User: A proline on a strand of the bacterial DNA-binding protein HU lies where both helices of this minibinder meet their target. What surrounds it?

Target: MANKQDLIAEVAAKTGLTKKDSEKAVNAFGEVVTEFLAKGEKVQLIGFGTFETRERAAREGRNPQTGEAIKIAATVVPAFKAGKALKDAVK

Starting binder: SPSLKDLVIVLMLDIGKKAIPELVKKNFPGASPEAQQIAQREAMAEFKREVFEDFGADEAARQQQ

Here is the predicted structure of the unmutated complex.
């Protein structure tokens, strides 16, 4: 099973960058995606997939300390839709 | 060496960990800390489920073993 350090190492190997610079690039990619989604904008990467937001309806959750039901207002959450090429490549 | 699928899952989970708190805080700012925590936990669980379903057979196979 892979972890984030494995991902960083593979990026470094492919780019010729150091692991430190590769880590910065991996972290920056996540930050940029987060910023676009926070603006309500999709991030489409042709040949890979699309990051987007989805609305979740108001619902009940549970207080983790007491077990009591808590009302959770409608909110917006991230989603990722893998493209066909990515799905085929990971089969 | 890690598989492509494993690396993609790692990337998606890392992005979810960054994005979910930011989106929930932005869209649910007046909520109690408990309500925000529950919303974030549920969003992360759903995000993980969709990521695993996109790469599908591994999660179903693992649970059927």
């Amino acid at each position: 099973m892979a972890n984030k350090q494995d991902l960083i190492a593979e990026v470094a190997a492919k780019t010729g960058l150091t692991k430190k610079d590769s880590e910065k690039a991996v972290n920056a990619f996540g930050e940029v995606v987060t910023e676009f989604l926070a603006k309500g904008e999709k991030v489409q990467l042709i040949g890979f997939g699309t990051f987007e937001t989805r609305e979740r309806a108001a619902r009940e959750g549970r207080n983790p300390q007491t077990g009591e039901a808590i009302k959770i207002a409608a909110t917006v959450v991230p989603a990722f839709k893998a493209g066909k090429a990515l799905k085929d490549a990971v089969k | 060496s890690p598989s492509l699928k494993d690396l993609v899952i790692v990337l998606m989970l890392d992005i979810g960990k960054k994005a979910i708190p930011e989106l929930v805080k932005k869209n649910f700012p007046g909520a109690s800390p408990e309500a925000q925590q529950i919303a974030q936990r549920e969003a992360m669980a759903e995000f993980k489920r969709e990521v695993f379903e996109d790469f599908g057979a591994d999660e179903a196979a693992r649970q059927q073993q």

Expert: That is HU's Pro78, beside a hydrophobic surface formed by Phe29, Phe48, Phe51 and Phe80. The binder's first helix covers this surface, while its second reaches several target arginines. All structures and binding changes here are computed predictions, not measurements.

User: What does L7S+L23F+I38L do to the starting baseline?

Expert: It is expected to hurt. In the first helix, Ser7 gives up most of leucine's packing against HU's Asp6, Leu7 and Glu10, and Phe23 trades target Val77 for Val76. In the second, Leu38 shifts along HU's Arg62 region. Lost packing at position 7 is a plausible cause, but no mutation is isolated.

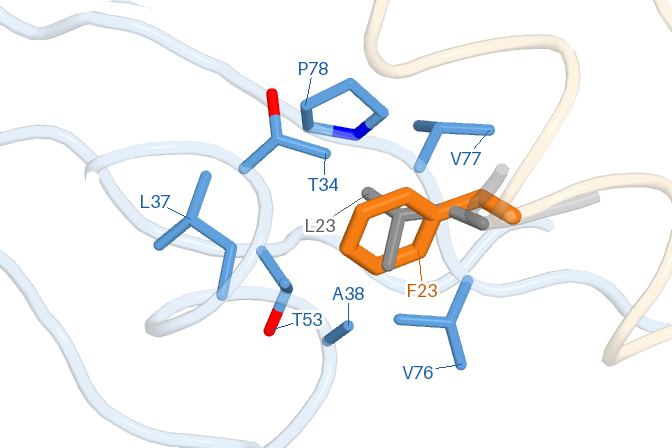
L23F near HU's Leu37, Val76 and Pro78, with the old side chain gray, the new one orange and target residues blue. In every panel, a dashed line is a polar contact in that particular model; the description keeps to bonds found in a majority of the models.

User: And A19Q?

Expert: This mutant is expected to hurt badly. The binder's Ala19 sits against HU's Thr34 and Pro78, and with glutamine there the binder cannot be placed reliably. The longer side chain probably lacks room.

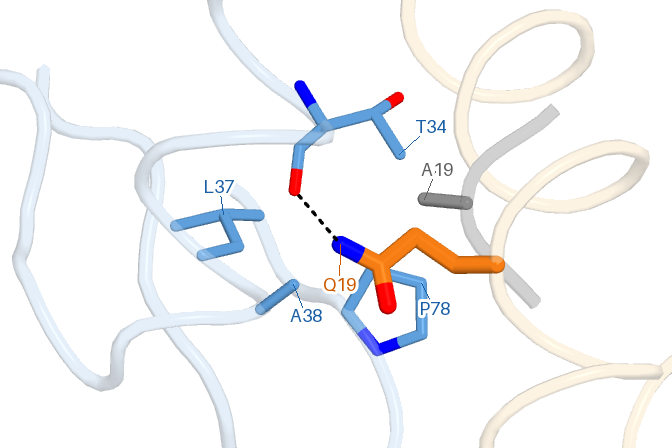
A19Q beside HU's Thr34, Leu37 and Pro78.

User: What about F28R, in the binder's loop?

Expert: Little change is expected. Arginine keeps phenylalanine's contact with target Ala73 but loses Ile72, suggesting that the aromatic ring is dispensable.

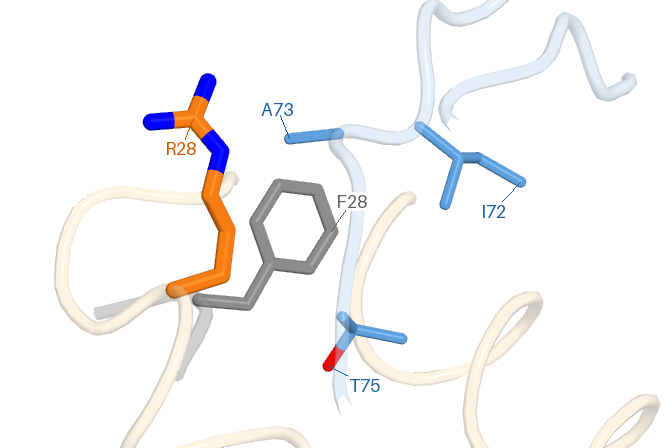
F28R with HU's Ile72, Ala73 and Thr75.

User: How does Q37M+R41H+E50Y fare?

Expert: These second-helix mutations are expected to hurt. Tyr50 replaces glutamate's salt bridges to HU's Arg54 and Arg56 with packing against Arg54 and Ala79. Binder positions 37 and 41 have little target contact before or after. Losing the charge pairing may contribute, though the effects cannot be separated.

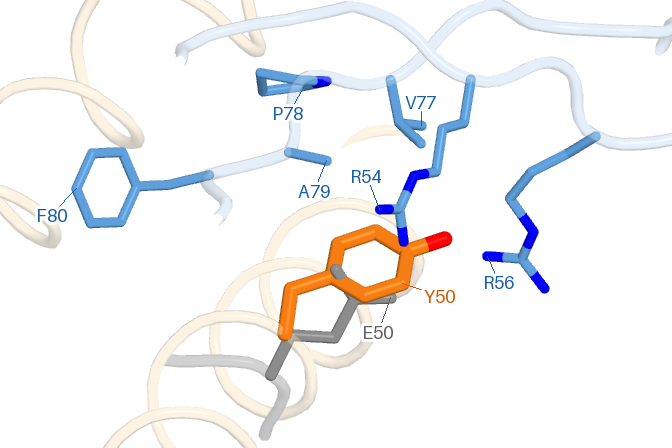
E50Y near HU's Arg54, Arg56 and Ala79.

User: What happens with F28H?

Expert: Predicted binding stays about level. Histidine leaves target Ile72, lies along Ala73 to Thr75, and hydrogen-bonds to Ala74 and Thr75. These bonds may only repay the cost of displacing water.

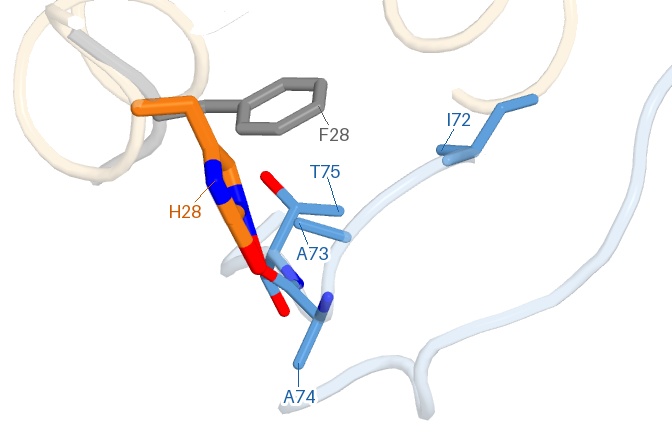
F28H alongside HU's Ile72 through Thr75.

User: And D54Q, in the second helix?

Expert: It is expected to help, and this mutant becomes the baseline. Aspartate hydrogen-bonds to the backbone of HU's Ala82, whereas glutamine bonds to the backbones of both Phe80 and Ala82. Its longer reach and its amide, which can donate as well as accept, probably suit an exposed strand edge.

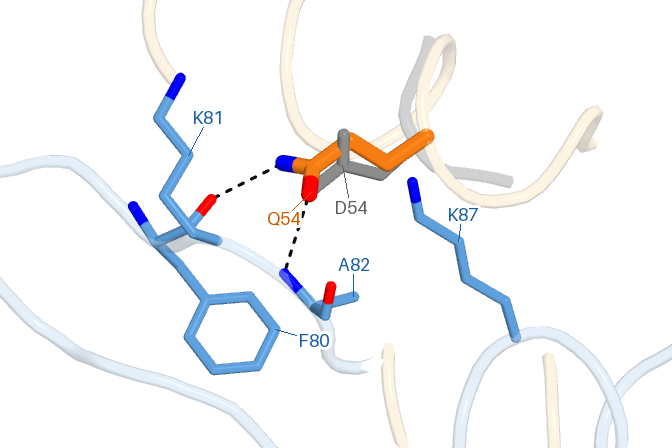
D54Q beside HU's Phe80, Lys81 and Ala82.

User: What does L23R+K26R+A39F do?

Expert: Expect it to hurt considerably. Arg23 gains a hydrogen bond to the backbone of HU's Ala38 but loses leucine's packing against Leu37 and Val77. The binder's Arg26 stays on target Ala38, and its Phe39 only grazes target Ile72. Putting a charge in a hydrophobic patch is one likely problem.

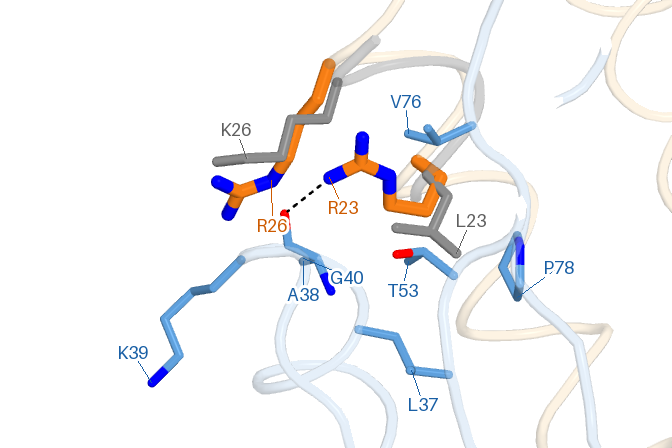
L23R+K26R near HU's Leu37, Ala38 and Pro78.

User: How about M12L+I20T+A61K?

Expert: Together they are expected to help, and they join D54Q in the baseline. Leu12 meets HU's Phe48, Phe51 and Phe80 as methionine does, Thr20 keeps the contact with target Pro78, and Lys61 makes no lasting contact. The binder's Ile15 also picks up target Val33. Less flexible leucine may settle more readily among the rings, but such similar contacts do not reveal which mutation matters.

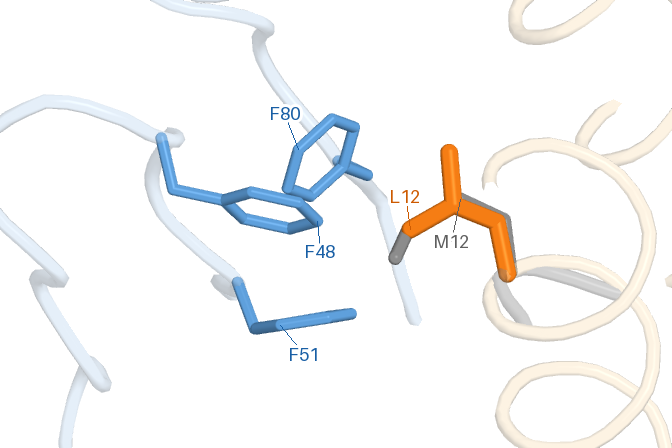
M12L among HU's Phe48, Phe51 and Phe80.

User: And N27H, at the end of the first helix?

Expert: It is expected to be neutral. Asparagine and histidine both rest against target Val76, so the ring finds no new partner.

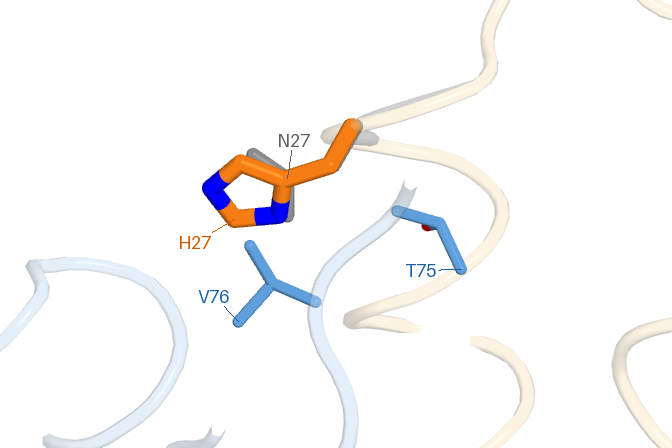
N27H with HU's Thr75 and Val76.

User: What comes of V10Y+L11F+F55W?

Expert: This combination is expected to hurt a great deal. Tyr10 stays against HU's N-terminal residues, Phe11 adds target Phe48, and Trp55 keeps target Ala82, Leu86 and Val90. However, the binder's Asp14 loses its salt bridge to HU's Lys4. The larger rings may crowd an already filled interface.

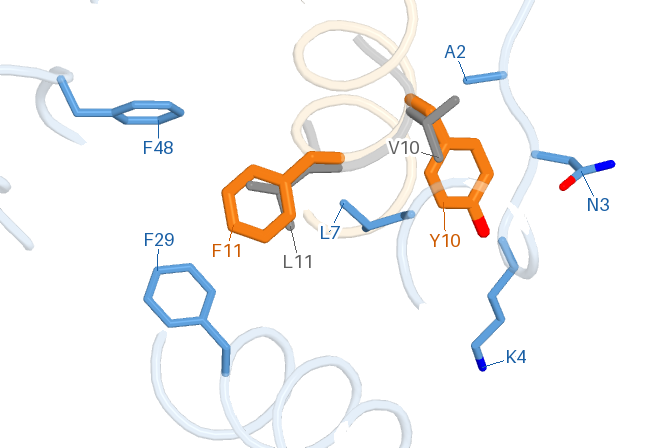
V10Y+L11F near HU's Lys4, Leu7, Phe29 and Phe48.

User: What about I15T+K18M+N27H?

Expert: It is expected to hurt severely. In the baseline, Ile15 nestles against HU's Phe29, Gly30, Val33 and Phe51, and Lys18 lies over target Gly30 and Glu31. The mutant has no dependable bound arrangement. Since N27H alone is neutral, suspicion falls on the other mutations or their combination.

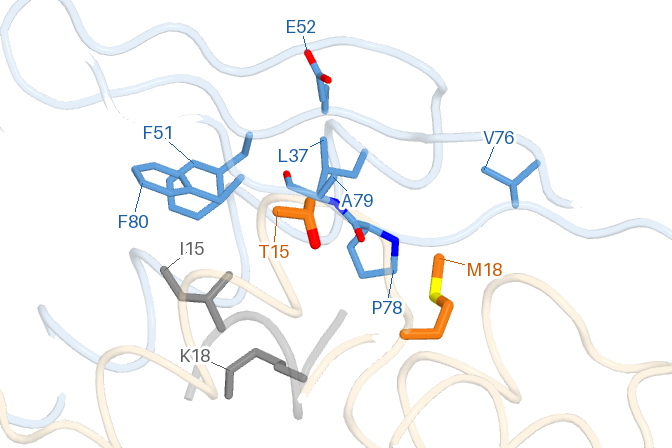
I15T+K18M laid onto the baseline's pose, with HU's Leu37, Phe51 and Pro78.

User: And K18M alone?

Expert: No real shift is expected. Methionine keeps lysine's contacts with HU's Gly30 and Glu31 and adds Thr34. By inference, I15T is the main suspect in the previous mutant, as threonine is small and polar for that hydrophobic spot.

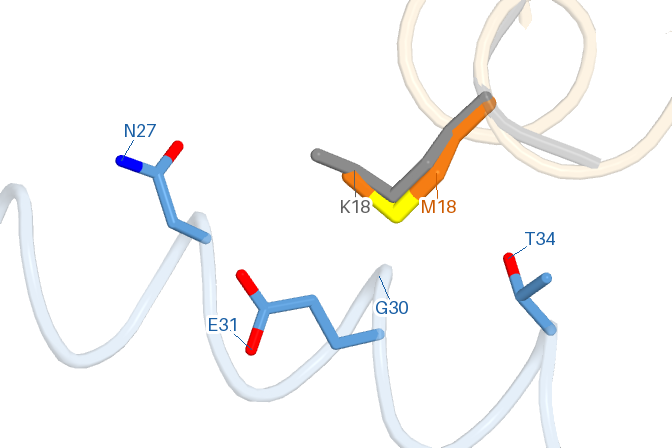
K18M beside HU's Gly30, Glu31 and Thr34.

User: How does F28H fare on the current baseline?

Expert: Again it is expected to make little difference. Histidine exchanges packing on HU's Ile72 for backbone hydrogen bonds to Ala74 and Thr75, apparently an even trade.

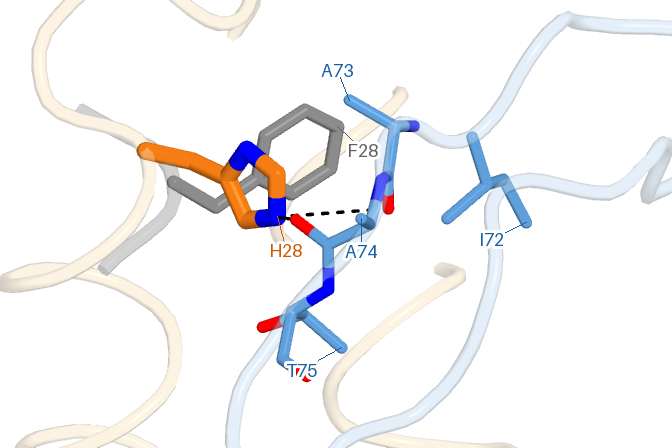
F28H near HU's Ile72, Ala74 and Thr75.

User: What about Q63A?

Expert: Modelled binding hardly moves. Near the binder's C-terminus, neither glutamine nor alanine holds a contact with HU.

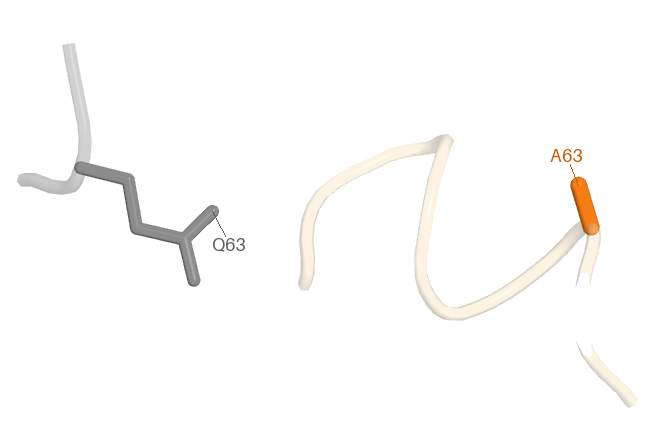
Q63A, with the old binder laid onto the new pose and no target residue close enough to draw.

User: And V24I, in the first helix?

Expert: The expected effect is negligible. Valine only brushes HU's strand around Thr75 and Val76, and the slightly larger isoleucine does no more.

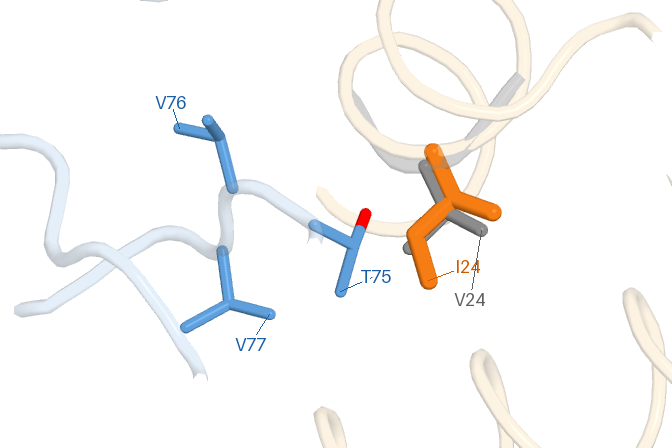
V24I with HU's Thr75, Val76 and Val77.

User: What does E50V do?

Expert: It is expected to leave binding much the same. Valine drops the salt bridge to HU's Arg54, and the binder's Glu46 loses its own to target Arg56. These pairs seem to contribute little, so lost charge alone probably does not explain the Q37M+R41H+E50Y result.

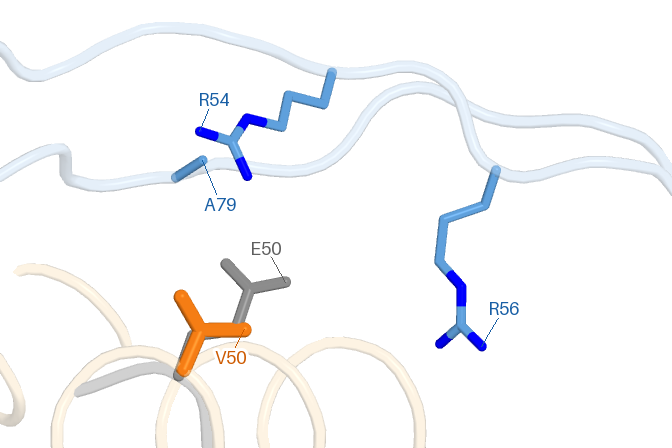
E50V near HU's Arg54, Arg56 and Ala79.

User: How about L23S+A35Q+E42Y?

Expert: This mutant is expected to hurt greatly, and its placement on HU is uncertain. In the baseline, Leu23 fills a patch of target Leu37, Ala38, Thr53, Val77 and Pro78, which small, polar serine probably cannot cover. The binder also gives up Glu42, the partner of HU's Arg59, and gains bulk at the peripheral Ala35, so the blame may be shared.

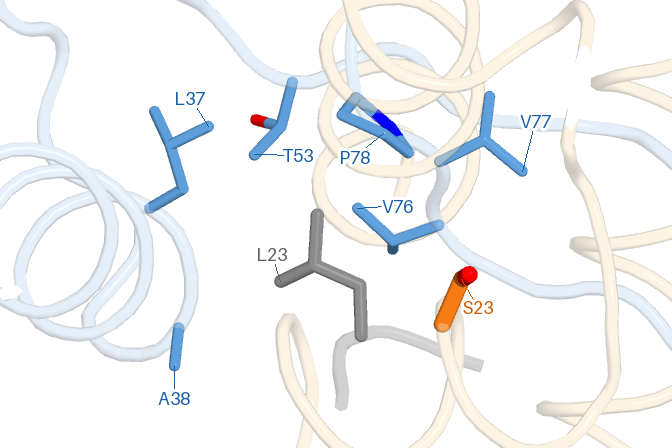
L23S laid onto the baseline's pose, among HU's Leu37, Thr53 and Pro78.

User: Which design comes out best?

Expert: It carries M12L+I20T+D54Q+A61K and is predicted to bind far better than the start, with a confidently modelled interface.

Final binder: SPSLKDLVIVLLLDIGKKATPELVKKNFPGASPEAQQIAQREAMAEFKREVFEQFGADEAKRQQQ

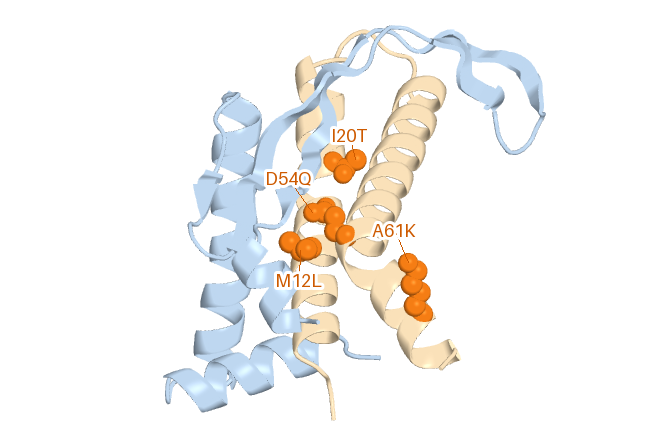
The whole final complex, with HU pale blue, the binder pale orange and side chains that differ from the start as orange spheres.

User: So what does HU want from a binder?

Expert: The predictions favor medium-sized aliphatic side chains along the binder's first helix: Leu11, Leu12 and Ile15 against HU's phenylalanines, and Leu23 against its Leu37 and Pro78. They favor a small residue at binder position 19, and glutamine at 54 to hydrogen-bond with the target's strand backbone. Binder positions 18, 24, 27, 28, 50 and 63 tolerate the single mutations tried.

They argue against a long side chain at 19. On the less direct evidence of combined mutations, they also disfavor polar or charged residues at 7, 15 and 23, and larger aromatic residues at 10, 11 and 55 together.